# Variants of a minibinder against the ribonuclease P protein

The target was the ribonuclease P protein component from Nitrospirota.

Target sequence: MTGIRRERRERFLRASRDINYVKQHGRRLSTSLFNLLICKIEGTKTRVGIVVGRRFGPAVRRNRAKRLFRELTRHASEHLVEGYALLVFPKREVLELPFERLRAIWCSTLSRQRLFRSEAEASRPV

Starting binder sequence: QFTEEELELIEENAEEYRAAIFIAAINGDAKSKEYKKFFKVLGEDYEVYLEEDDDDEGSLFDFLAQ

Co-folded model of the target and the binder:
Amino acid sequence: MTGIRRERRERFLRASRDINYVKQHGRRLSTSLFNLLICKIEGTKTRVGIVVGRRFGPAVRRNRAKRLFRELTRHASEHLVEGYALLVFPKREVLELPFERLRAIWCSTLSRQRLFRSEAEASRPV
Amino acid sequence: QFTEEELELIEENAEEYRAAIFIAAINGDAKSKEYKKFFKVLGEDYEVYLEEDDDDEGSLFDFLAQ
């Protein structure tokens, strides 16, 4: 009885080839300002997704968070190594601090994960 | 449809499922019925910005939610 249920559960988890790939090759990290999921992909350009769900807040606040991270990714995009999918899950706290503090934490996080081609280039102001 | 146990497994691995959907979408595999099923369970109101987009109308996950 329980063996059949366990086998179905294991089959369900294994059937998603991309889920298994992410679990084996993905890196997850959490900061006080966002969660980040990093996964190597096929292809060339590193792609950034910014994920803001309804629990974040009303549409005005969600749009603000999205714009903050669009600006962060636009600034960083020239300096990123190739071949990654980055999925960012902002926390509400990103709306409560100066942009330069958020940018510093963002860039430090990416640098620690070896996502910049050159740390000096990535940390320079425009 | 997912069983109750399957829903619990999806929720326990929600960030991985969201990443897999994102990777499938950027690789051009986003239209499969399987990914639409997972997307419905994981979030109906995700907003995903690609670095090449200047505007929110073409949210990748909104497209997948249709």
């Amino acid at each position: 009885m329980t063996g059949i249920r366990r086998e179905r559960r294991e089959r369900f988890l294994r059937a998603s080839r991309d889920i298994n790939y992410v679990k084996q090759h993905g890196r997850r990290l959490s900061t006080s300002l966002f969660n980040l999921l990093i996964c190597k992909i096929e292809g060339t350009k590193t792609r950034v997704g910014i994920v803001v769900g309804r629990r974040f807040g009303p549409a005005v606040r969600r749009n603000r968070a999205k714009r903050l991270f669009r600006e962060l990714t636009r600034h960083a995009s020239e300096h990123l190594v190739e071949g990654y999918a980055l999925l960012v899950f902002p926390k509400r706290e990103v709306l409560e601090l100066p942009f330069e503090r958020l940018r510093a934490i963002w860039c430090s996080t990416l640098s620690r994960q070896r996502l910049f081609r050159s740390e000096a280039e990535a940390s320079r102001p425009v | 449809q997912f069983t109750e146990e399957e829903l619990e497994l999806i929720e326990e691995n929600a960030e991985e499922y969201r990443a897999a959907i994102f990777i499938a979408a950027i690789n051009g595999d986003a239209k499969s019925k399987e990914y639409k099923k997972f997307f419905k369970v994981l979030g109906e109101d995700y907003e995903v910005y690609l670095e090449e987009d200047d505007d929110d109308e073409g949210s990748l996950f909104d497209f997948l939610a249709q």

Every gain, loss and unchanged result below, like every structure, was estimated by computation rather than measured.

## 1. D45R

Binder D45, in helix 2, lay at the fringe of target V52, G53 and R54. The swap to arginine was predicted to be damaging, and the starting design remained the running best. The mutant could not be placed reliably on the target, so its contacts offered no explanation.

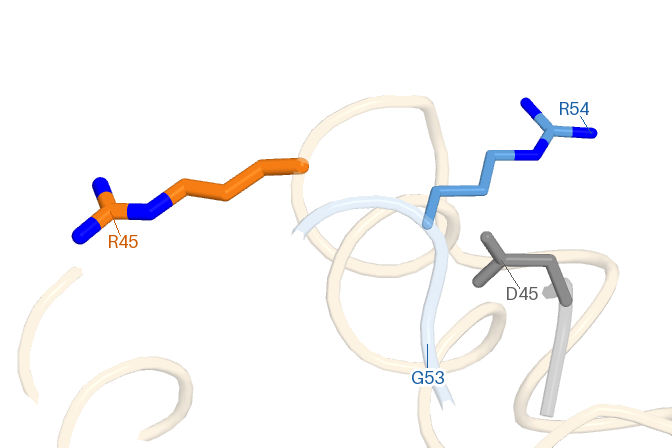
D45R near target G53 and R54, with the mutant laid onto the earlier design's pose, the old side chain gray, the new one orange and target residues blue. In every panel, a dashed line is a polar contact in that particular model; a bond that most other predictions lack is treated as absent in the text.

## 2. R18V

In helix 1, binder R18 rested against target F89. Valine was predicted to be advantageous, and this mutant became the running best. V18 met target V51, while binder F38 and F39 reached target R11 and A15, respectively, and binder E44 formed a backbone hydrogen bond with target R54. A compact nonpolar side chain probably suited this hydrophobic part of the target's sheet better than a long, charged one.

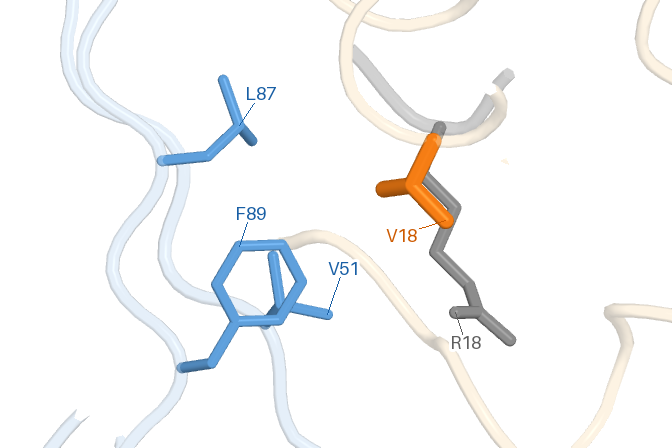
R18V beside target V51, L87 and F89.

## 3. E6D

Binder E6, early in helix 1, formed a salt bridge with target R8 and lay against F12. Shortening it to aspartate was predicted to be tolerated, leaving the running best unchanged. D6 only grazed F12, the salt bridge disappeared, and binder Q1, I10 and F38 also lost contacts. These interactions apparently contributed little.

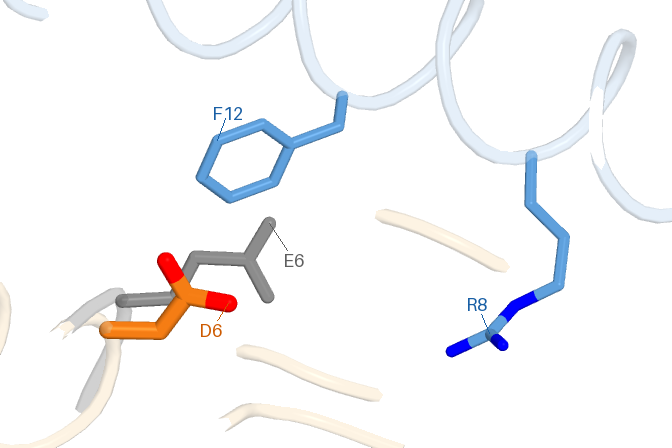
E6D with target R8 and F12.

## 4. E51W

Binder loop residue E51 touched target V48 and T73, sharing a backbone hydrogen bond with V48. Tryptophan was predicted to be neutral and was not kept. It preserved that bond and spread across target R70, T73, R74 and S77, while binder L50 lost its hydrogen bond to R70. Covering more of this surface brought no evident benefit.

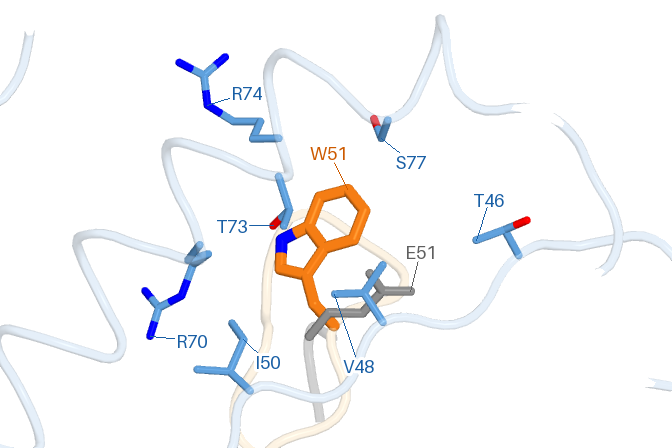
E51W among target T46, V48, I50, R70, T73, R74 and S77.

## 5. Y17I

Binder Y17, in helix 1, leaned on target I19. The swap to isoleucine was predicted to be tolerated, and the running best stood. I17 still met I19, although binder F38 parted from target R11 and binder F39 from target A15. A nonpolar contact seemed sufficient here, with no need for a ring.

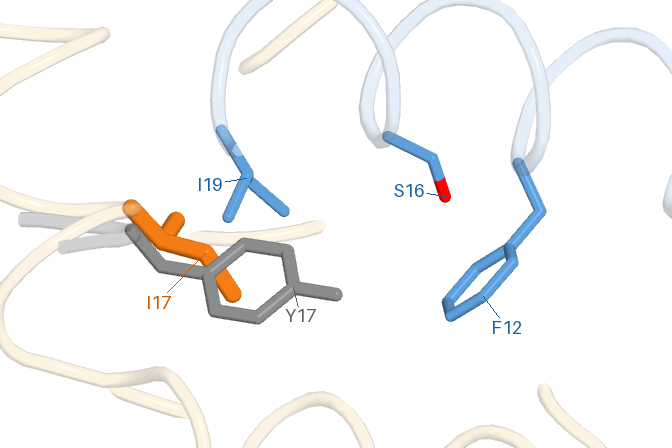
Y17I near target F12, S16 and I19.

## 6. Y46Q

On the binder's strand, Y46 contacted target V51, R55 and F89 and hydrogen-bonded to R55. Glutamine was predicted to be damaging and was dropped. Q46 retained only V51, and binder V48 lost target G49. Among other shifts, binder E47 gained a salt bridge with target R62, while binder K37 approached the likewise positive target R11. The likeliest cost was the loss of an aromatic ring covering the hydrophobic sheet.

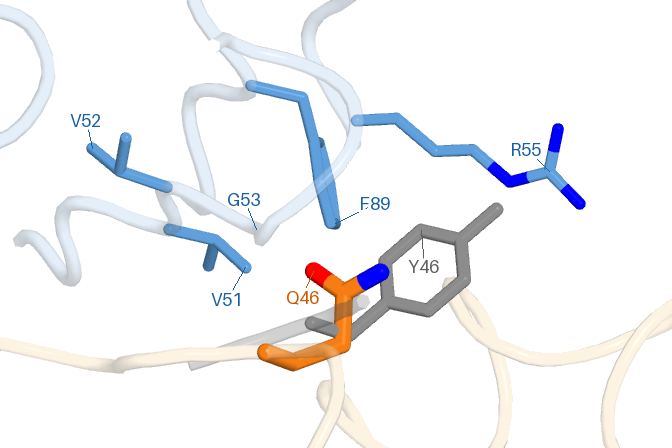
Y46Q with target V51, V52, G53, R55 and F89.

## 7. E44S

Binder E44, in helix 2, lay against target R54, making a salt bridge and a backbone hydrogen bond. With serine the predicted effect was neutral, so the running best stayed. S44 kept the backbone bond and replaced the salt bridge with a hydrogen bond, while binder F39 left target A15. The negative charge appeared dispensable.

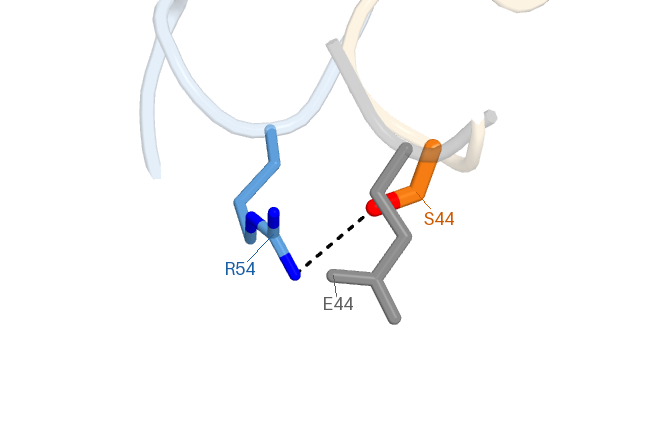
E44S beside target R54.

## 8. Q1R

The binder's first residue, Q1, made a backbone hydrogen bond to target R8. Arginine was predicted to be tolerated but was not carried forward. R1 found no lasting partner, binder Y35 and F38 lost contacts, and binder E47 gained a salt bridge with target R62. This terminus probably mattered little to the interface.

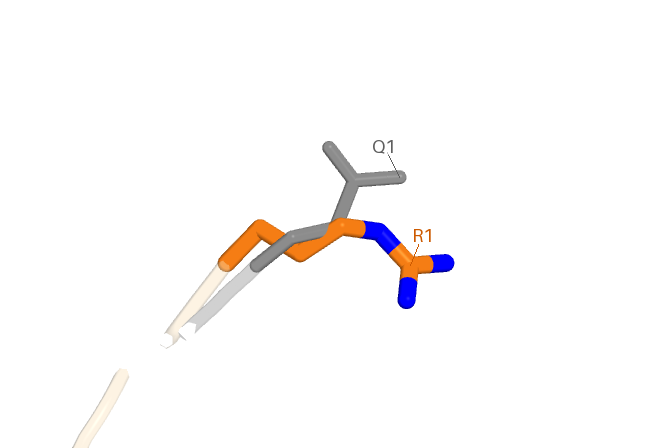
Q1R, with the old binder laid onto the new pose and no target residue close enough to draw.

## 9. D53E

Binder D53, in the loop after the strand, had a backbone hydrogen bond to target R70. Lengthening it to glutamate was predicted to make little difference, and the running best held. E53 merely brushed R70, suggesting that the bond was not essential.

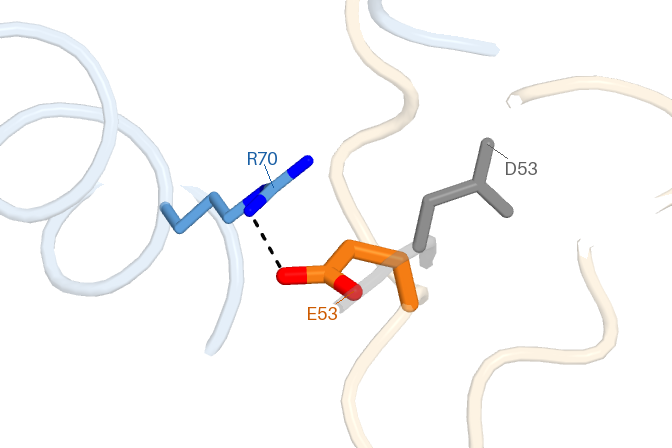
D53E near target R70.

## 10. D53L

The same binder aspartate, with its backbone link to target R70, was next changed to leucine. This swap was predicted to be tolerated and was not retained. The link survived. Binder D45 and E47 gained interactions with target R54 and R62, respectively, while binder K31 and Y35 lost contacts with target D18. Together, the swaps at position 53 suggested little preference for charge or shape.

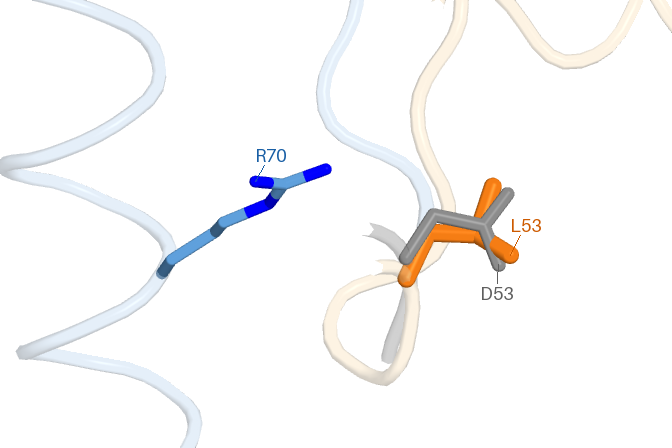
D53L near target R70.

## 11. F38W

Binder F38, in helix 2, sat against target R8, R11 and F12. The larger tryptophan was predicted to be neutral, leaving the running best in place. W38 met target A15 and I19 instead, and binder Y35 and F39 lost A15. One patch of contact seemed to have been traded for another of similar value.

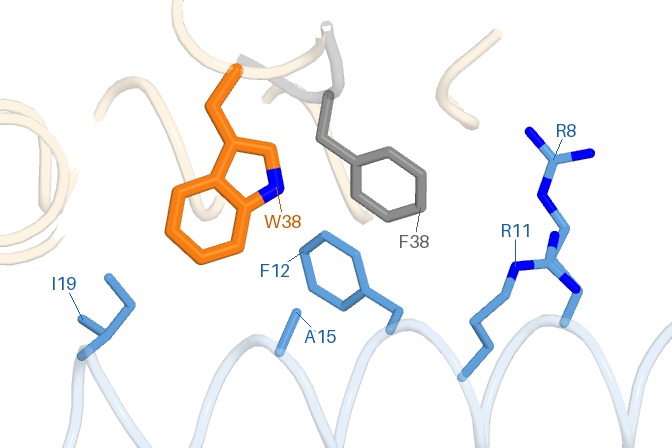
F38W among target R8, R11, F12, A15 and I19.

## 12. D45R

In the running best, which now carried R18V, binder D45 rested against target R55. Here arginine was predicted to be advantageous, making R18V+D45R the running best. Binder R45 and G43 made backbone hydrogen bonds to target R54, binder V18 reached target F89, and binder Y46 reached target G53. Binder K31, F38 and F39 lost contacts.

R45 formed no salt bridge, so the gain may have come from better seating of the nearby backbone. The same swap had been predicted to be damaging in mutant 1, suggesting that its effect depended on the residue at binder position 18.

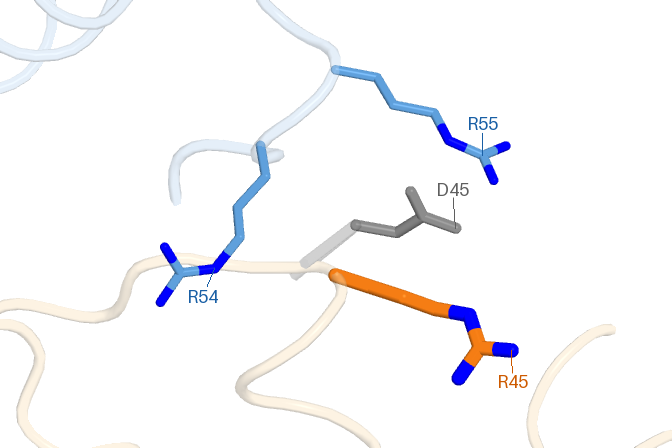
D45R beside target R54 and R55.

## 13. I26V

Binder I26, late in helix 1, touched target R47. Trimming it to valine was predicted to be tolerated, without displacing the running best. V26 still touched R47 and added a backbone hydrogen bond to it. Either branched side chain apparently served.

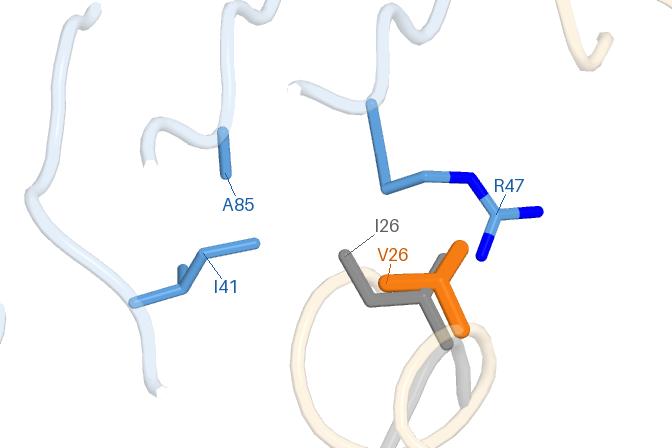
I26V with target I41, R47 and A85.

## 14. I21F

Binder I21, in helix 1, had no consistent contact with the target. Phenylalanine was predicted to be advantageous, and R18V+I21F+D45R became the running best. F21 only skimmed target A15 and I19, which did not explain the gain. The ring may have filled space at the interface's edge or within the binder.

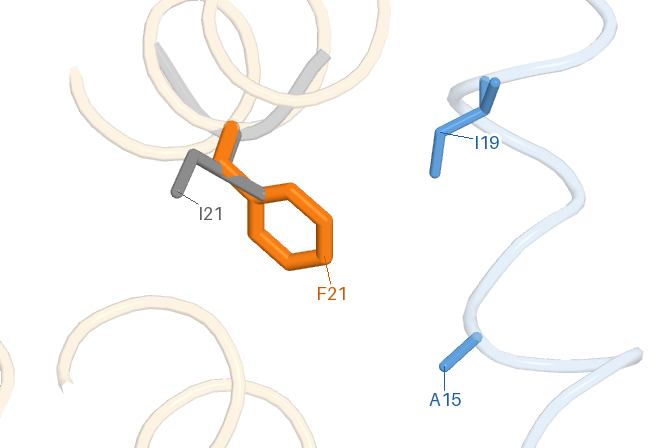
I21F near target A15 and I19.

## 15. E51H

Binder E51 now formed a salt bridge with target R47, hydrogen-bonded to the V48 backbone and touched V48 and T73. Histidine was predicted to be neutral and was not adopted. H51 kept those partners but lost the salt bridge, while binder E52 gained one with target K45. As with tryptophan, the backbone pairing persisted and probably mattered more than the side chain.

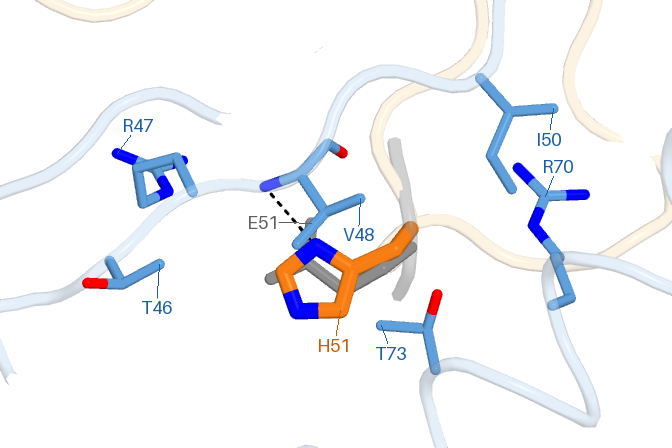
E51H among target T46, R47, V48, I50, R70 and T73.

## 16. I10L

In helix 1, binder I10 lay against target F12. Its isomer leucine was predicted to be tolerated, and the running best was unchanged. L10 had no persistent target contact. Other binder residues around F12 may have covered the ring well enough.

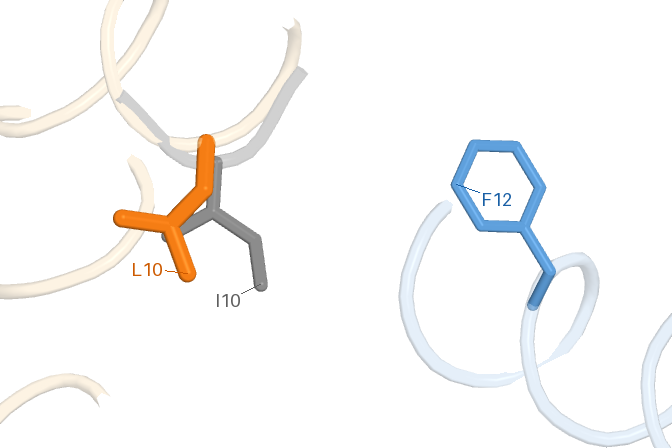
I10L beside target F12.

## 17. L9D

Neighbouring binder L9 also touched target F12. The swap to aspartate was predicted to be neutral and was not kept. D9 only grazed target K23, binder F2 and F38 lost F12, and binder N13 lost its hydrogen bond to K23. Even this broader retreat had no clear cost, suggesting that the F12 patch was peripheral.

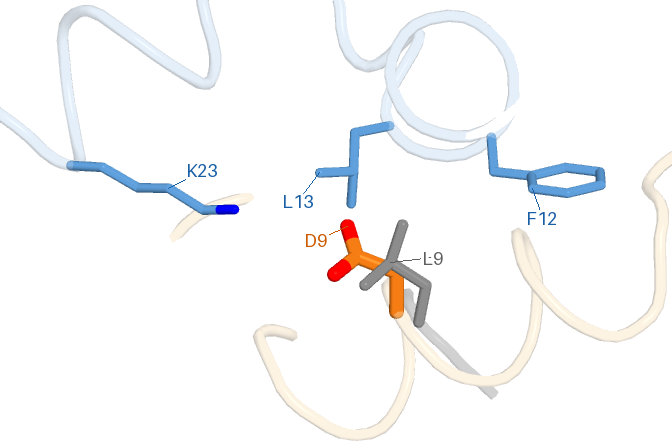
L9D with target F12, L13 and K23.

## 18. I23G

Binder I23, in helix 1, nestled against target C39, I41 and A85. Removing its side chain was predicted to be damaging, so the running best kept isoleucine. G23 made no lasting contact, and binder E16 lost its packing against target R28. Glycine probably left a hydrophobic patch uncovered and may also have destabilized the helix.

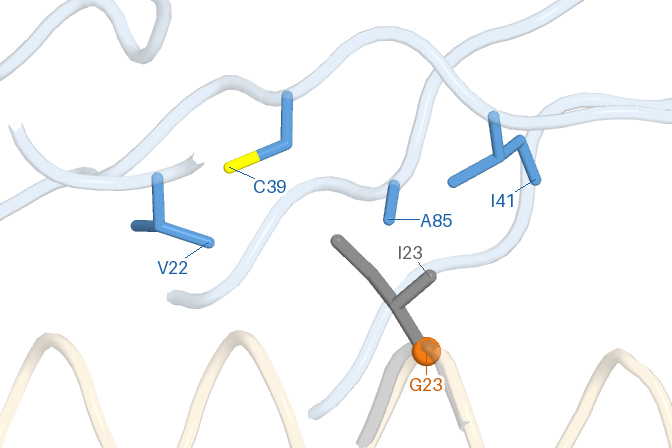
I23G with target V22, C39, I41 and A85.

## The overall best

The best design was R18V+I21F+D45R. Together these swaps were predicted to be strongly advantageous over the start, with a confidently modelled interface.

Final binder sequence: QFTEEELELIEENAEEYVAAFFIAAINGDAKSKEYKKFFKVLGERYEVYLEEDDDDEGSLFDFLAQ

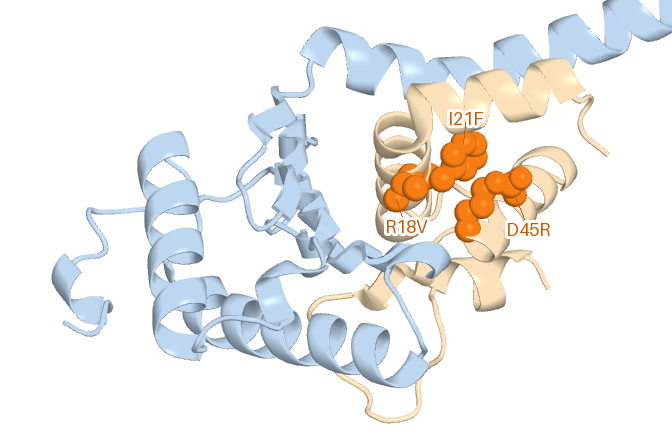
The whole final complex, with the target pale blue, the binder pale orange and the side chains that differ from the start as orange spheres.

## What this target wants from a binder

The predictions favored nonpolar side chains over the target's sheet: a compact valine at binder position 18 against target V51 and F89, an aromatic tyrosine at 46 beside V51, and isoleucine at 23 against target C39, I41 and A85. Binder A19 and F22 also covered this sheet but were never varied. Phenylalanine was preferred to isoleucine at binder position 21, for unclear reasons.

The favored model also paired backbones, joining binder R45, E47, Y49 and E51 to target R54, V52, I50 and V48, respectively. Arginine at 45 was favored only with V18 present, whereas position 51 accepted quite different side chains while the pairing held.

Swaps at binder positions 1, 6, 9, 10, 17, 26, 38, 44 and 53 made little predicted difference, even when they removed a salt bridge or contact with target F12. The choices to avoid, according to the predictions, were a long charged residue at binder position 18, a polar replacement for the ring at 46, and loss of the side chain at 23.